A phenylalanine on a loop, flanked by a tyrosine and an aspartate, offers an aromatic landing place with a charged rim on the ABC transporter domain of human ATP-binding cassette sub-family B member 6. The design under review is a three-helix minibinder of 75 residues. All structures and binding effects described here come from computation, not from measurement.

Target sequence: IEFENVHFSYADGRETLQDVSFTVMPGQTLALVGPSGAGKSTILRLLFRFYDISSGCIRIDGQDISQVTQASLRSHIGVVPQDTVLFNDTIADNIRYGRVTAGNDEVEAAAQAAGIHDAIMAFPEGYRTQVGERGLKLSGGEKQRVAIARTILKAPGIILLDEATSALDTSNERAIQASLAKVCANRTTIVVAHRLSTVVNADQILVIKDGCIVERGRHEALLSRGGVYADMWQL

Starting binder: MTPEEKIAEALLREVAEEVEELRRRGISERRLRRYLIVMLQQYAAMSLLAGPPGAYERLQQTIEEKNRERREAEQ

Co-folded model of the target and the binder:
Amino acid sequence: IEFENVHFSYADGRETLQDVSFTVMPGQTLALVGPSGAGKSTILRLLFRFYDISSGCIRIDGQDISQVTQASLRSHIGVVPQDTVLFNDTIADNIRYGRVTAGNDEVEAAAQAAGIHDAIMAFPEGYRTQVGERGLKLSGGEKQRVAIARTILKAPGIILLDEATSALDTSNERAIQASLAKVCANRTTIVVAHRLSTVVNADQILVIKDGCIVERGRHEALLSRGGVYADMWQL
Amino acid sequence: MTPEEKIAEALLREVAEEVEELRRRGISERRLRRYLIVMLQQYAAMSLLAGPPGAYERLQQTIEEKNRERREAEQ
């Protein structure tokens, strides 16, 4: 992912980006931090091409996103939904609804990546276990991992995450966050971060203020600079 | 049409086109109804993350409608 001298303004003058440039290498995690309204969500909106930039260029894998179809672009981007519907079917088929043409090996690989494979194998019937309204009731954490597996099975090159919109305020939060971190560690990821564990492990942190990148770097370097980033994390 | 409605309509069209392609490949109507709901939930998550709230709400209404239709078809 590459933003090169990106400028953007909404028609009503809300949230602007001014000369935003950054690169996320394949497999890296970028964390976006900063005050509310600083432009973090605008970066994500431009990546999805919900809006076109005013000037500059956005590239994914060297391709200018203005030169690809929107469906092609969005097929490479994954977001994990908050709600998970489980159908009256096997666990294997419930995962396969992320991509209905997937073979059994792909379903198993997605479940392993989502961190639910061991739980599935602990059931006497394994992947053939019936779930849904008439079957075994999965925990909220297990349902969320099925949703993660469905997203992985779609085979996105890029994962986008906003910790603020996560429904993970339960006692299972740490386990689910560990699974998301594991999934993200092998994929290009942009996260709007609120948790310390997310930012300390990010390969690059962008501090966004007033539509500009005011600081960039890793957690330790940004803390030692004593700037905006350090002020945000003084608790 | 508002920008929110344009975004929601574009996303709905994208899902509908994929479902039609899968139907042409012989995927059963039962599996397509379930797949549609999963894809709409993923697009709703995209809209919640980055889209305007109106697009998310429009997609949620569509998900509820399609899930109701699925349940009726499976009974």

That phenylalanine is target Phe87, and the early part of binder helix 2 lies against it and Tyr97. The helix then passes target Pro81 and Val79 and ends in a hydrophobic patch around Leu44, Phe48 and Phe50. Helix 1 reaches target Phe50, Arg74 and Val100, while helix 3 meets Phe87 and Glu133.

## Candidate 1: Leu11 to valine

Valine in place of binder Leu11, versus the starting design: the two are predicted to bind about the same. The helix 1 leucine rests against target Phe50 and Arg74, whereas the shorter valine only grazes Arg74. That packing seems dispensable, although shifts elsewhere, including a new salt bridge from binder Arg31 to target Asp93, may compensate. The starting design remains the running best.

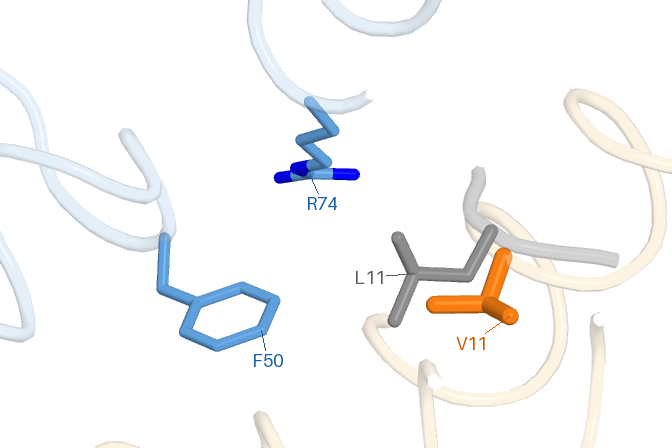
Valine in place of Leu11 near target Phe50 and Arg74, with the old side chain gray, the new one orange and target residues blue. These views use one predicted model apiece and draw its polar contacts as dashes; only those that persist from model to model count as bonds in the text.

## Candidate 2: Arg70 to valine

With valine in place of binder Arg70, predicted recognition of the target is essentially intact. The arginine reaches from helix 3 to lie against target Phe87, a contact that valine nearly gives up. Helix 2 also covers this ring, which may make the help from helix 3 redundant. The mutation is not kept.

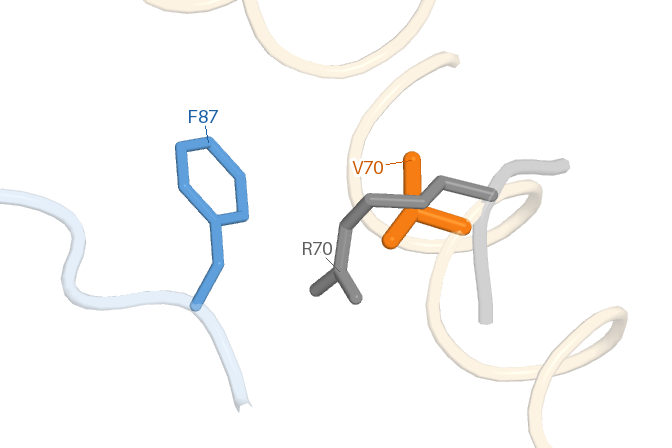
Valine in place of Arg70, with target Phe87.

## Candidate 3: Asn67 to methionine

Methionine in place of binder Asn67 appears highly detrimental to predicted binding. This helix 3 asparagine has no consistent contact with the target, yet the variant cannot be placed with confidence. The contacts do not explain the loss, and Asn67 stays.

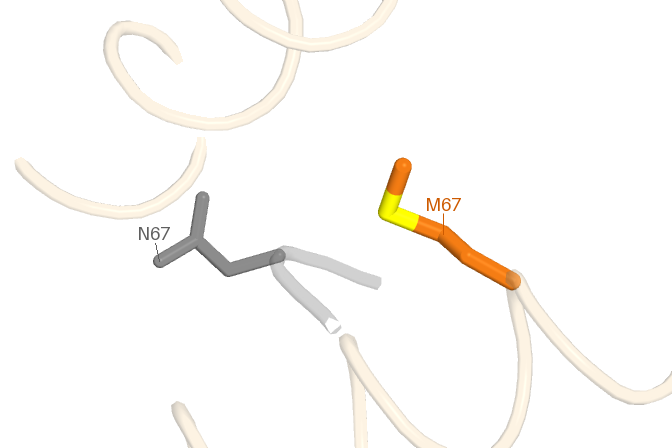
Methionine in place of Asn67, with the old binder laid onto the new pose and no target residue near enough to draw.

## Candidate 4: Arg34 to tryptophan

Tryptophan in place of binder Arg34, versus the running best: the variant is predicted to bind far more weakly. From helix 2, the arginine lies against target Phe87 and Tyr97, forms a salt bridge with Asp89 and hydrogen-bonds to Tyr97. With tryptophan, no reliable binding arrangement emerges.

Arginine suits this spot because its flat, charged tip can sit against aromatic rings while pairing with an acid. Tryptophan offers a flat surface too, but its bulk and lack of charge probably break up that network. Arg34 stays.

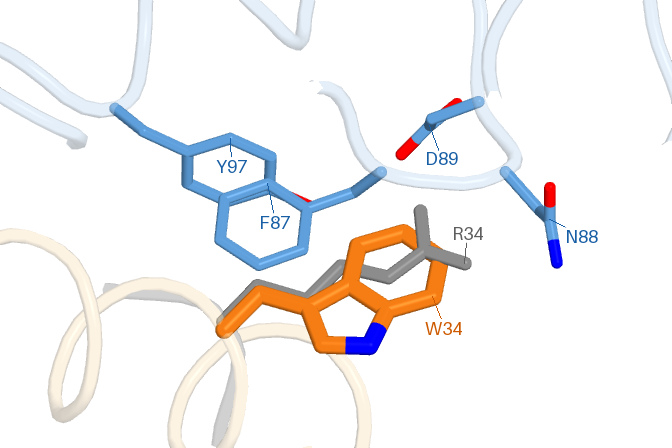
Tryptophan in place of Arg34, with target Phe87, Asn88, Asp89 and Tyr97.

## Candidate 5: Leu48 to arginine

With arginine in place of binder Leu48, predicted recognition of the target is better. The leucine, late in helix 2, only brushes target Gln82. Arginine hydrogen-bonds to that glutamine and rests against target Thr165, so a long polar side chain seems a better match for this polar edge of the site.

Nearby, binder Met46 gains packing against target Phe50 and Arg74, while binder Tyr43, Leu49 and Arg71 lose their respective contacts with target Arg74, Leu44 and Glu133. The benefit may therefore involve more than the hydrogen bond. This candidate becomes the running best, and Arg48 is carried forward.

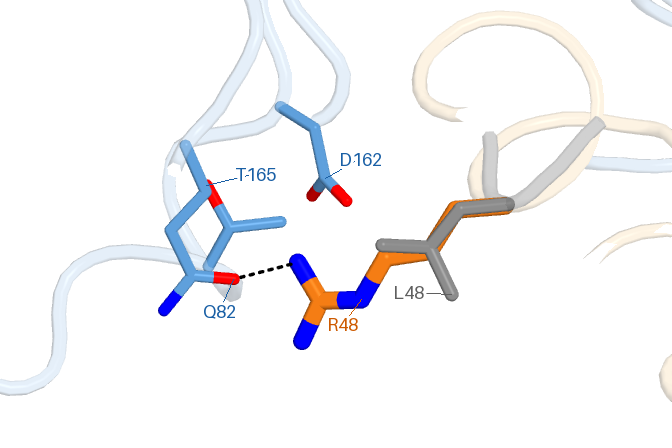
Arginine in place of Leu48, with target Gln82, Asp162 and Thr165.

## Candidate 6: Gly51 to glutamate

Glutamate in place of binder Gly51 appears severely harmful to modelled binding. The glycine sits in the loop just after helix 2, lightly touching target Arg45 and Phe50, and the variant has no dependable placement. Glycine can adopt backbone angles that strain other residues, and the turn out of this helix may need that freedom. The mutation is dropped.

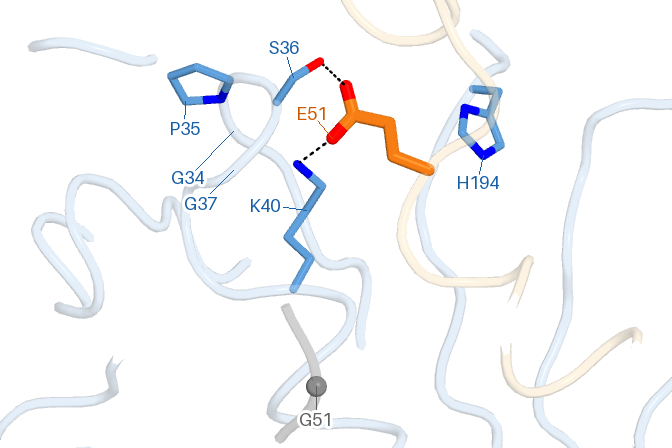
Glutamate in place of Gly51, with the old binder laid onto the new pose and target residues including Pro35, Ser36, Lys40 and His194.

## Candidate 7: Arg31 to asparagine

Asparagine in place of binder Arg31, versus the running best: computed binding is about equal. The helix 2 arginine leans on target Tyr97 and hydrogen-bonds to the backbone of Val100. Asparagine keeps the Tyr97 packing and hydrogen-bonds to that tyrosine instead.

Elsewhere, the binder gains polar contacts with target Lys154 and Glu133, but its Arg48 loses the bond to target Gln82. These exchanges may cancel out, and Arg31 is retained.

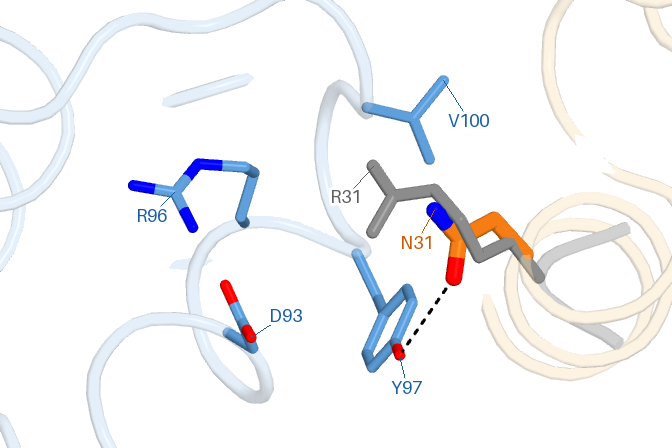
Asparagine in place of Arg31, with target Asp93, Arg96, Tyr97 and Val100.

## Candidate 8: Gln42 to glutamate

With glutamate in place of binder Gln42, predicted recognition is slightly poorer. The glutamine, midway along helix 2, sits against target Pro81, while glutamate instead engages target Lys154 through packing and a salt bridge.

Some contacts appear elsewhere, but binder Arg31, Met39 and Met46 lose their packing against target Tyr97, Gly98 and Phe50, respectively. The new charge pair may not repay those losses and the cost of drawing a carboxylate out of water. Gln42 stays.

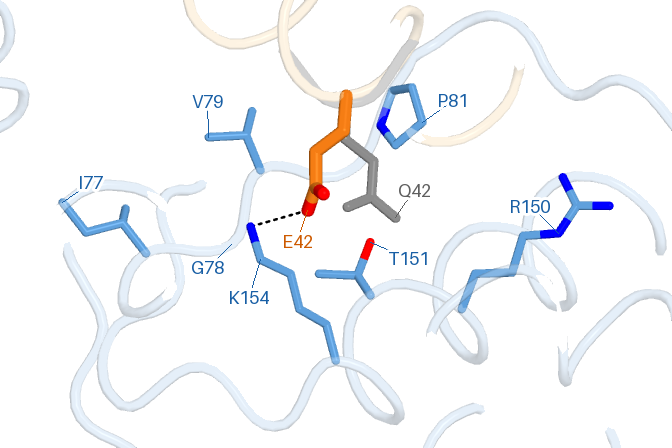
Glutamate in place of Gln42, with target residues including Pro81, Arg150, Thr151 and Lys154.

## Candidate 9: Gln60 to asparagine

Asparagine in place of binder Gln60 appears detrimental to predicted binding. The helix 3 glutamine just reaches target Asp83, and the shorter asparagine makes no lasting contact. So small a loss hardly explains the result, especially as contacts are gained elsewhere. Asparagine's lower tendency to form a helix is one possible cause. The running best is unchanged.

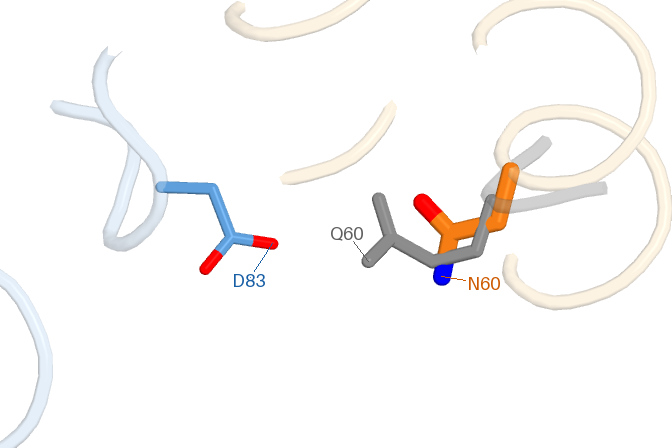
Asparagine in place of Gln60, with target Asp83.

## Candidate 10: Ala50 to leucine

Leucine in place of binder Ala50, versus the running best: the variant is expected to bind more weakly. At the end of helix 2, alanine nestles among target Leu44, Arg45, Phe48 and Phe50, and its backbone hydrogen-bonds to Arg45. Leucine keeps that bond and most of the packing, but no longer packs against Arg45.

Binder Leu11, Arg31 and Ala45 also lose contacts, which suggests that the larger side chain nudges the binder out of its seat. Even a hydrophobic patch may have room only for a methyl group. Ala50 stays.

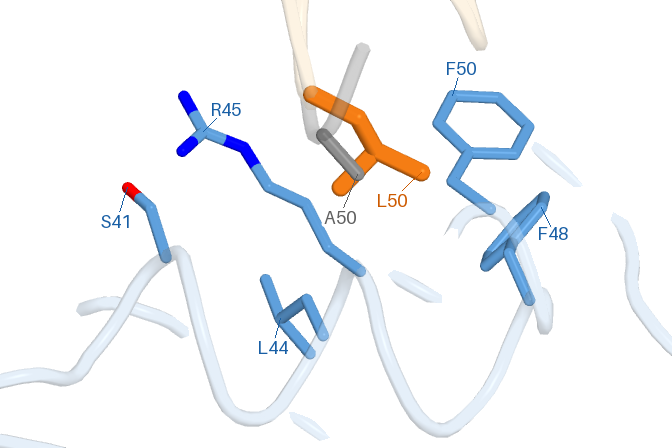
Leucine in place of Ala50, with target Ser41, Leu44, Arg45, Phe48 and Phe50.

## Candidate 11: Gly51 to arginine

With arginine in place of binder Gly51, modelled recognition is far poorer. Where glycine skims target Arg45 and Phe50, arginine leaves the binder without a convincing position. Repulsion from Arg45 cannot explain both this result and the one for glutamate. A need for glycine's small size or backbone freedom fits both, and Gly51 is retained.

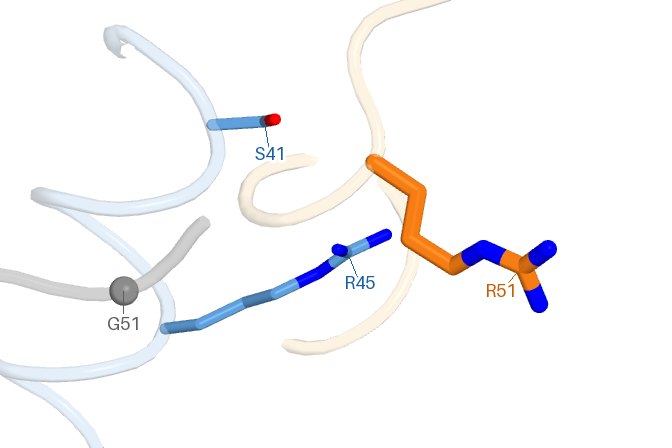
Arginine in place of Gly51, with the old binder laid onto the new pose beside target Ser41 and Arg45.

## Candidate 12: Leu11 to phenylalanine

Phenylalanine in place of binder Leu11 appears inconsequential for predicted binding. The ring meets target Phe50 and Arg74, just as leucine does. Binder Met46 loses its contacts with those same residues, while binder Tyr43, Leu49 and Arg71 regain earlier ones. Extra bulk seems merely to redistribute the contacts, and the mutation is not kept.

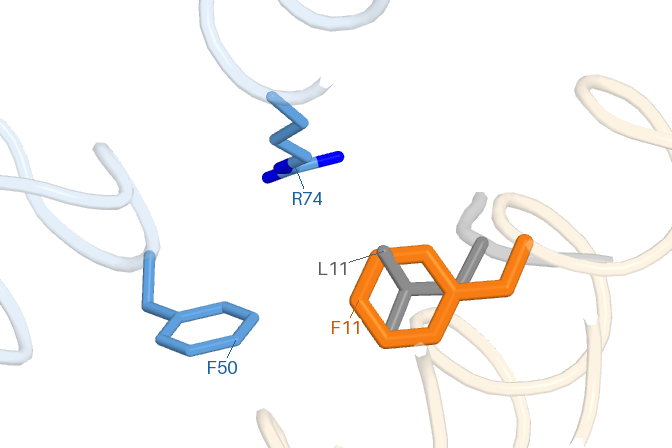
Phenylalanine in place of Leu11, with target Phe50 and Arg74.

## Candidate 13: Pro52 to leucine

Leucine in place of binder Pro52, versus the running best: the variant is predicted to bind tighter. The proline, in the loop after helix 2, has no stable contact with the target. Leucine settles against target Arg45 and Phe50, and the backbone of binder Gly51 gains a hydrogen bond to Arg45. Contact with target Leu44 passes from binder Ala50 to Leu49.

Leucine probably helps by covering the aromatic ring and the arginine's nonpolar stem, and removing proline's constraint may also let the loop fit more closely. Leu52 joins Arg48 in the new running best.

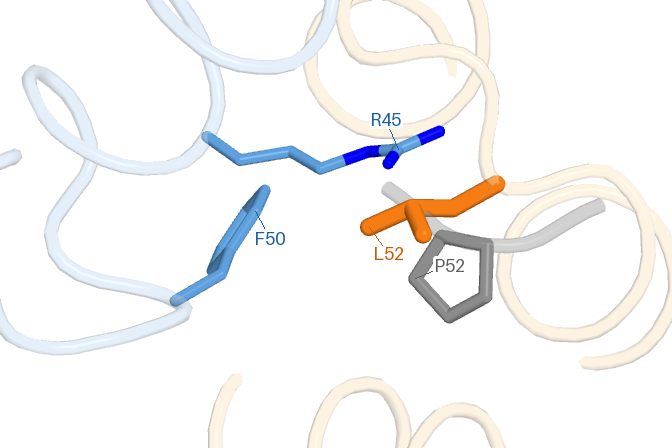
Leucine in place of Pro52, with target Arg45 and Phe50.

## Candidate 14: Gln41 to valine

With valine in place of binder Gln41, predicted recognition is about unchanged. Both side chains reach from helix 2 to rest on target Pro81, which suggests that this contact needs some nonpolar surface more than it needs an amide. Gln41 is retained.

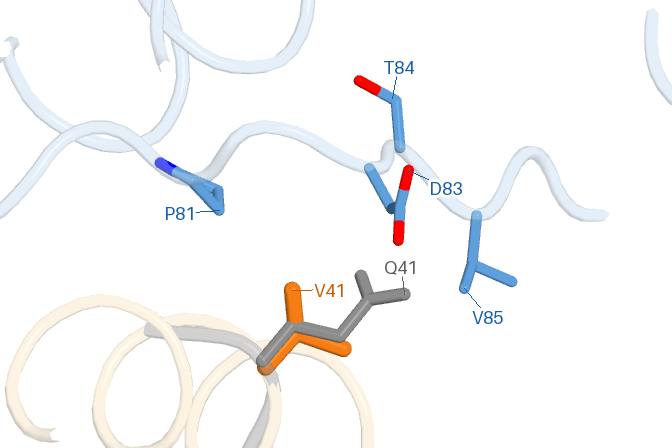
Valine in place of Gln41, with target Pro81, Asp83, Thr84 and Val85.

## Candidate 15: Leu11 to glutamine

Glutamine in place of binder Leu11 appears to make little difference to computed binding. It keeps leucine's contact with target Phe50 and gives up the one with Arg74. Smaller, aromatic and polar replacements all fare about as well as leucine, so this position seems permissive despite lying in the interface. Leu11 stays.

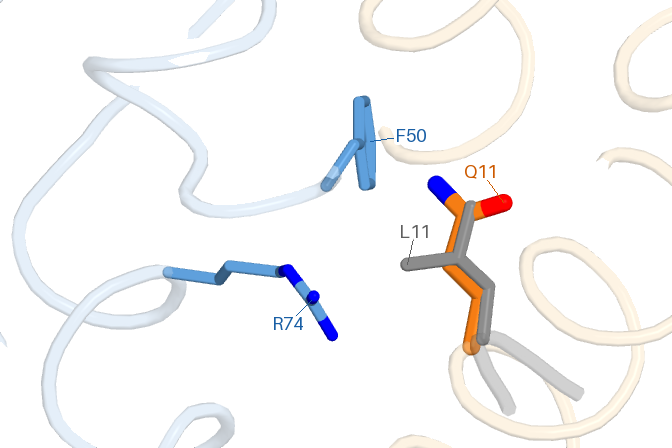
Glutamine in place of Leu11, with target Phe50 and Arg74.

## Candidate 16: Leu22 to phenylalanine

Phenylalanine in place of binder Leu22, versus the running best: the two are expected to bind about equally. The helix 1 leucine touches target Val100, and the ring extends that contact to Thr101. Among other shifts, binder Ile27 loses its own packing against Val100, so the added coverage may be only a trade. The mutation is not carried forward.

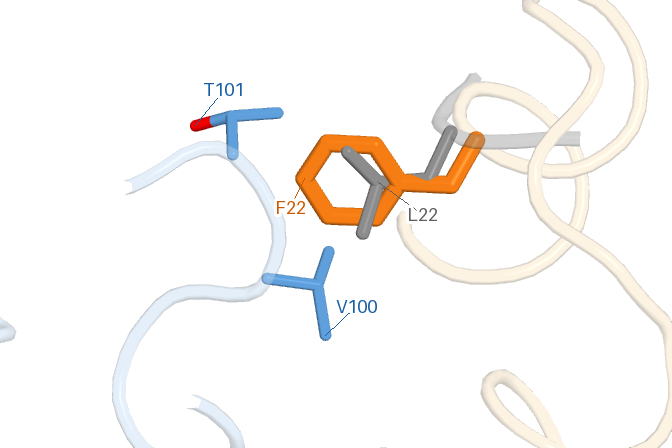
Phenylalanine in place of Leu22, with target Val100 and Thr101.

## Candidate 17: Pro3 to histidine

With histidine in place of binder Pro3, predicted recognition is slightly better. At the start of helix 1, proline makes only glancing contact with target Tyr51. Histidine lies against that tyrosine and hydrogen-bonds to the backbone of target Phe50. A ring that can both pack and hydrogen-bond plausibly accounts for the small gain, and His3 is kept.

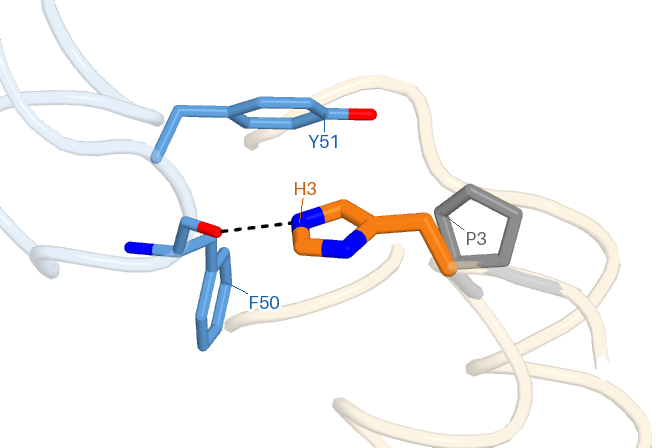
Histidine in place of Pro3, with target Phe50 and Tyr51.

## The resulting design

The best design overall carries histidine in place of Pro3, arginine in place of Leu48 and leucine in place of Pro52. It is predicted to bind far better than the starting design, and its interface is modelled with confidence.

Final binder: MTHEEKIAEALLREVAEEVEELRRRGISERRLRRYLIVMLQQYAAMSRLAGLPGAYERLQQTIEEKNRERREAEQ

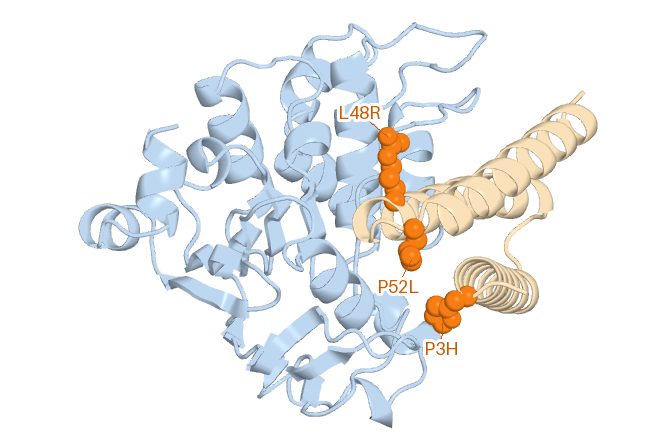
The whole final complex, with the target pale blue, the binder pale orange and the side chains that differ from the start as orange spheres.

## What the predictions favor

Helix 2 carries most of the modelled interface. Near its start, the predictions favor arginine at binder position 34, where it engages target Phe87, Asp89 and Tyr97 together. Binder Ile37, Val38, Ala45, Met46 and Leu49 continue a hydrophobic face from target Phe87 toward Phe48, although no candidate tests them.

The predicted gains come from positions that initially make little or no contact. They favor arginine at binder position 48 to reach target Gln82, leucine at 52 to cover target Arg45 and Phe50, and, more modestly, histidine at 3 beside target Tyr51. Binder positions 11, 22, 31, 41 and 70 accept the replacements tried without a clear benefit.

The predictions also favor keeping the end of helix 2 compact, with alanine at binder position 50 and glycine at 51. They argue most strongly against a charged side chain of either sign at 51, tryptophan at 34 and methionine at 67, plainly against leucine at 50 and asparagine at 60, and slightly against glutamate at 42. Binder Gln60 and Asn67 are therefore worth preserving, even though they have little or no contact with the target.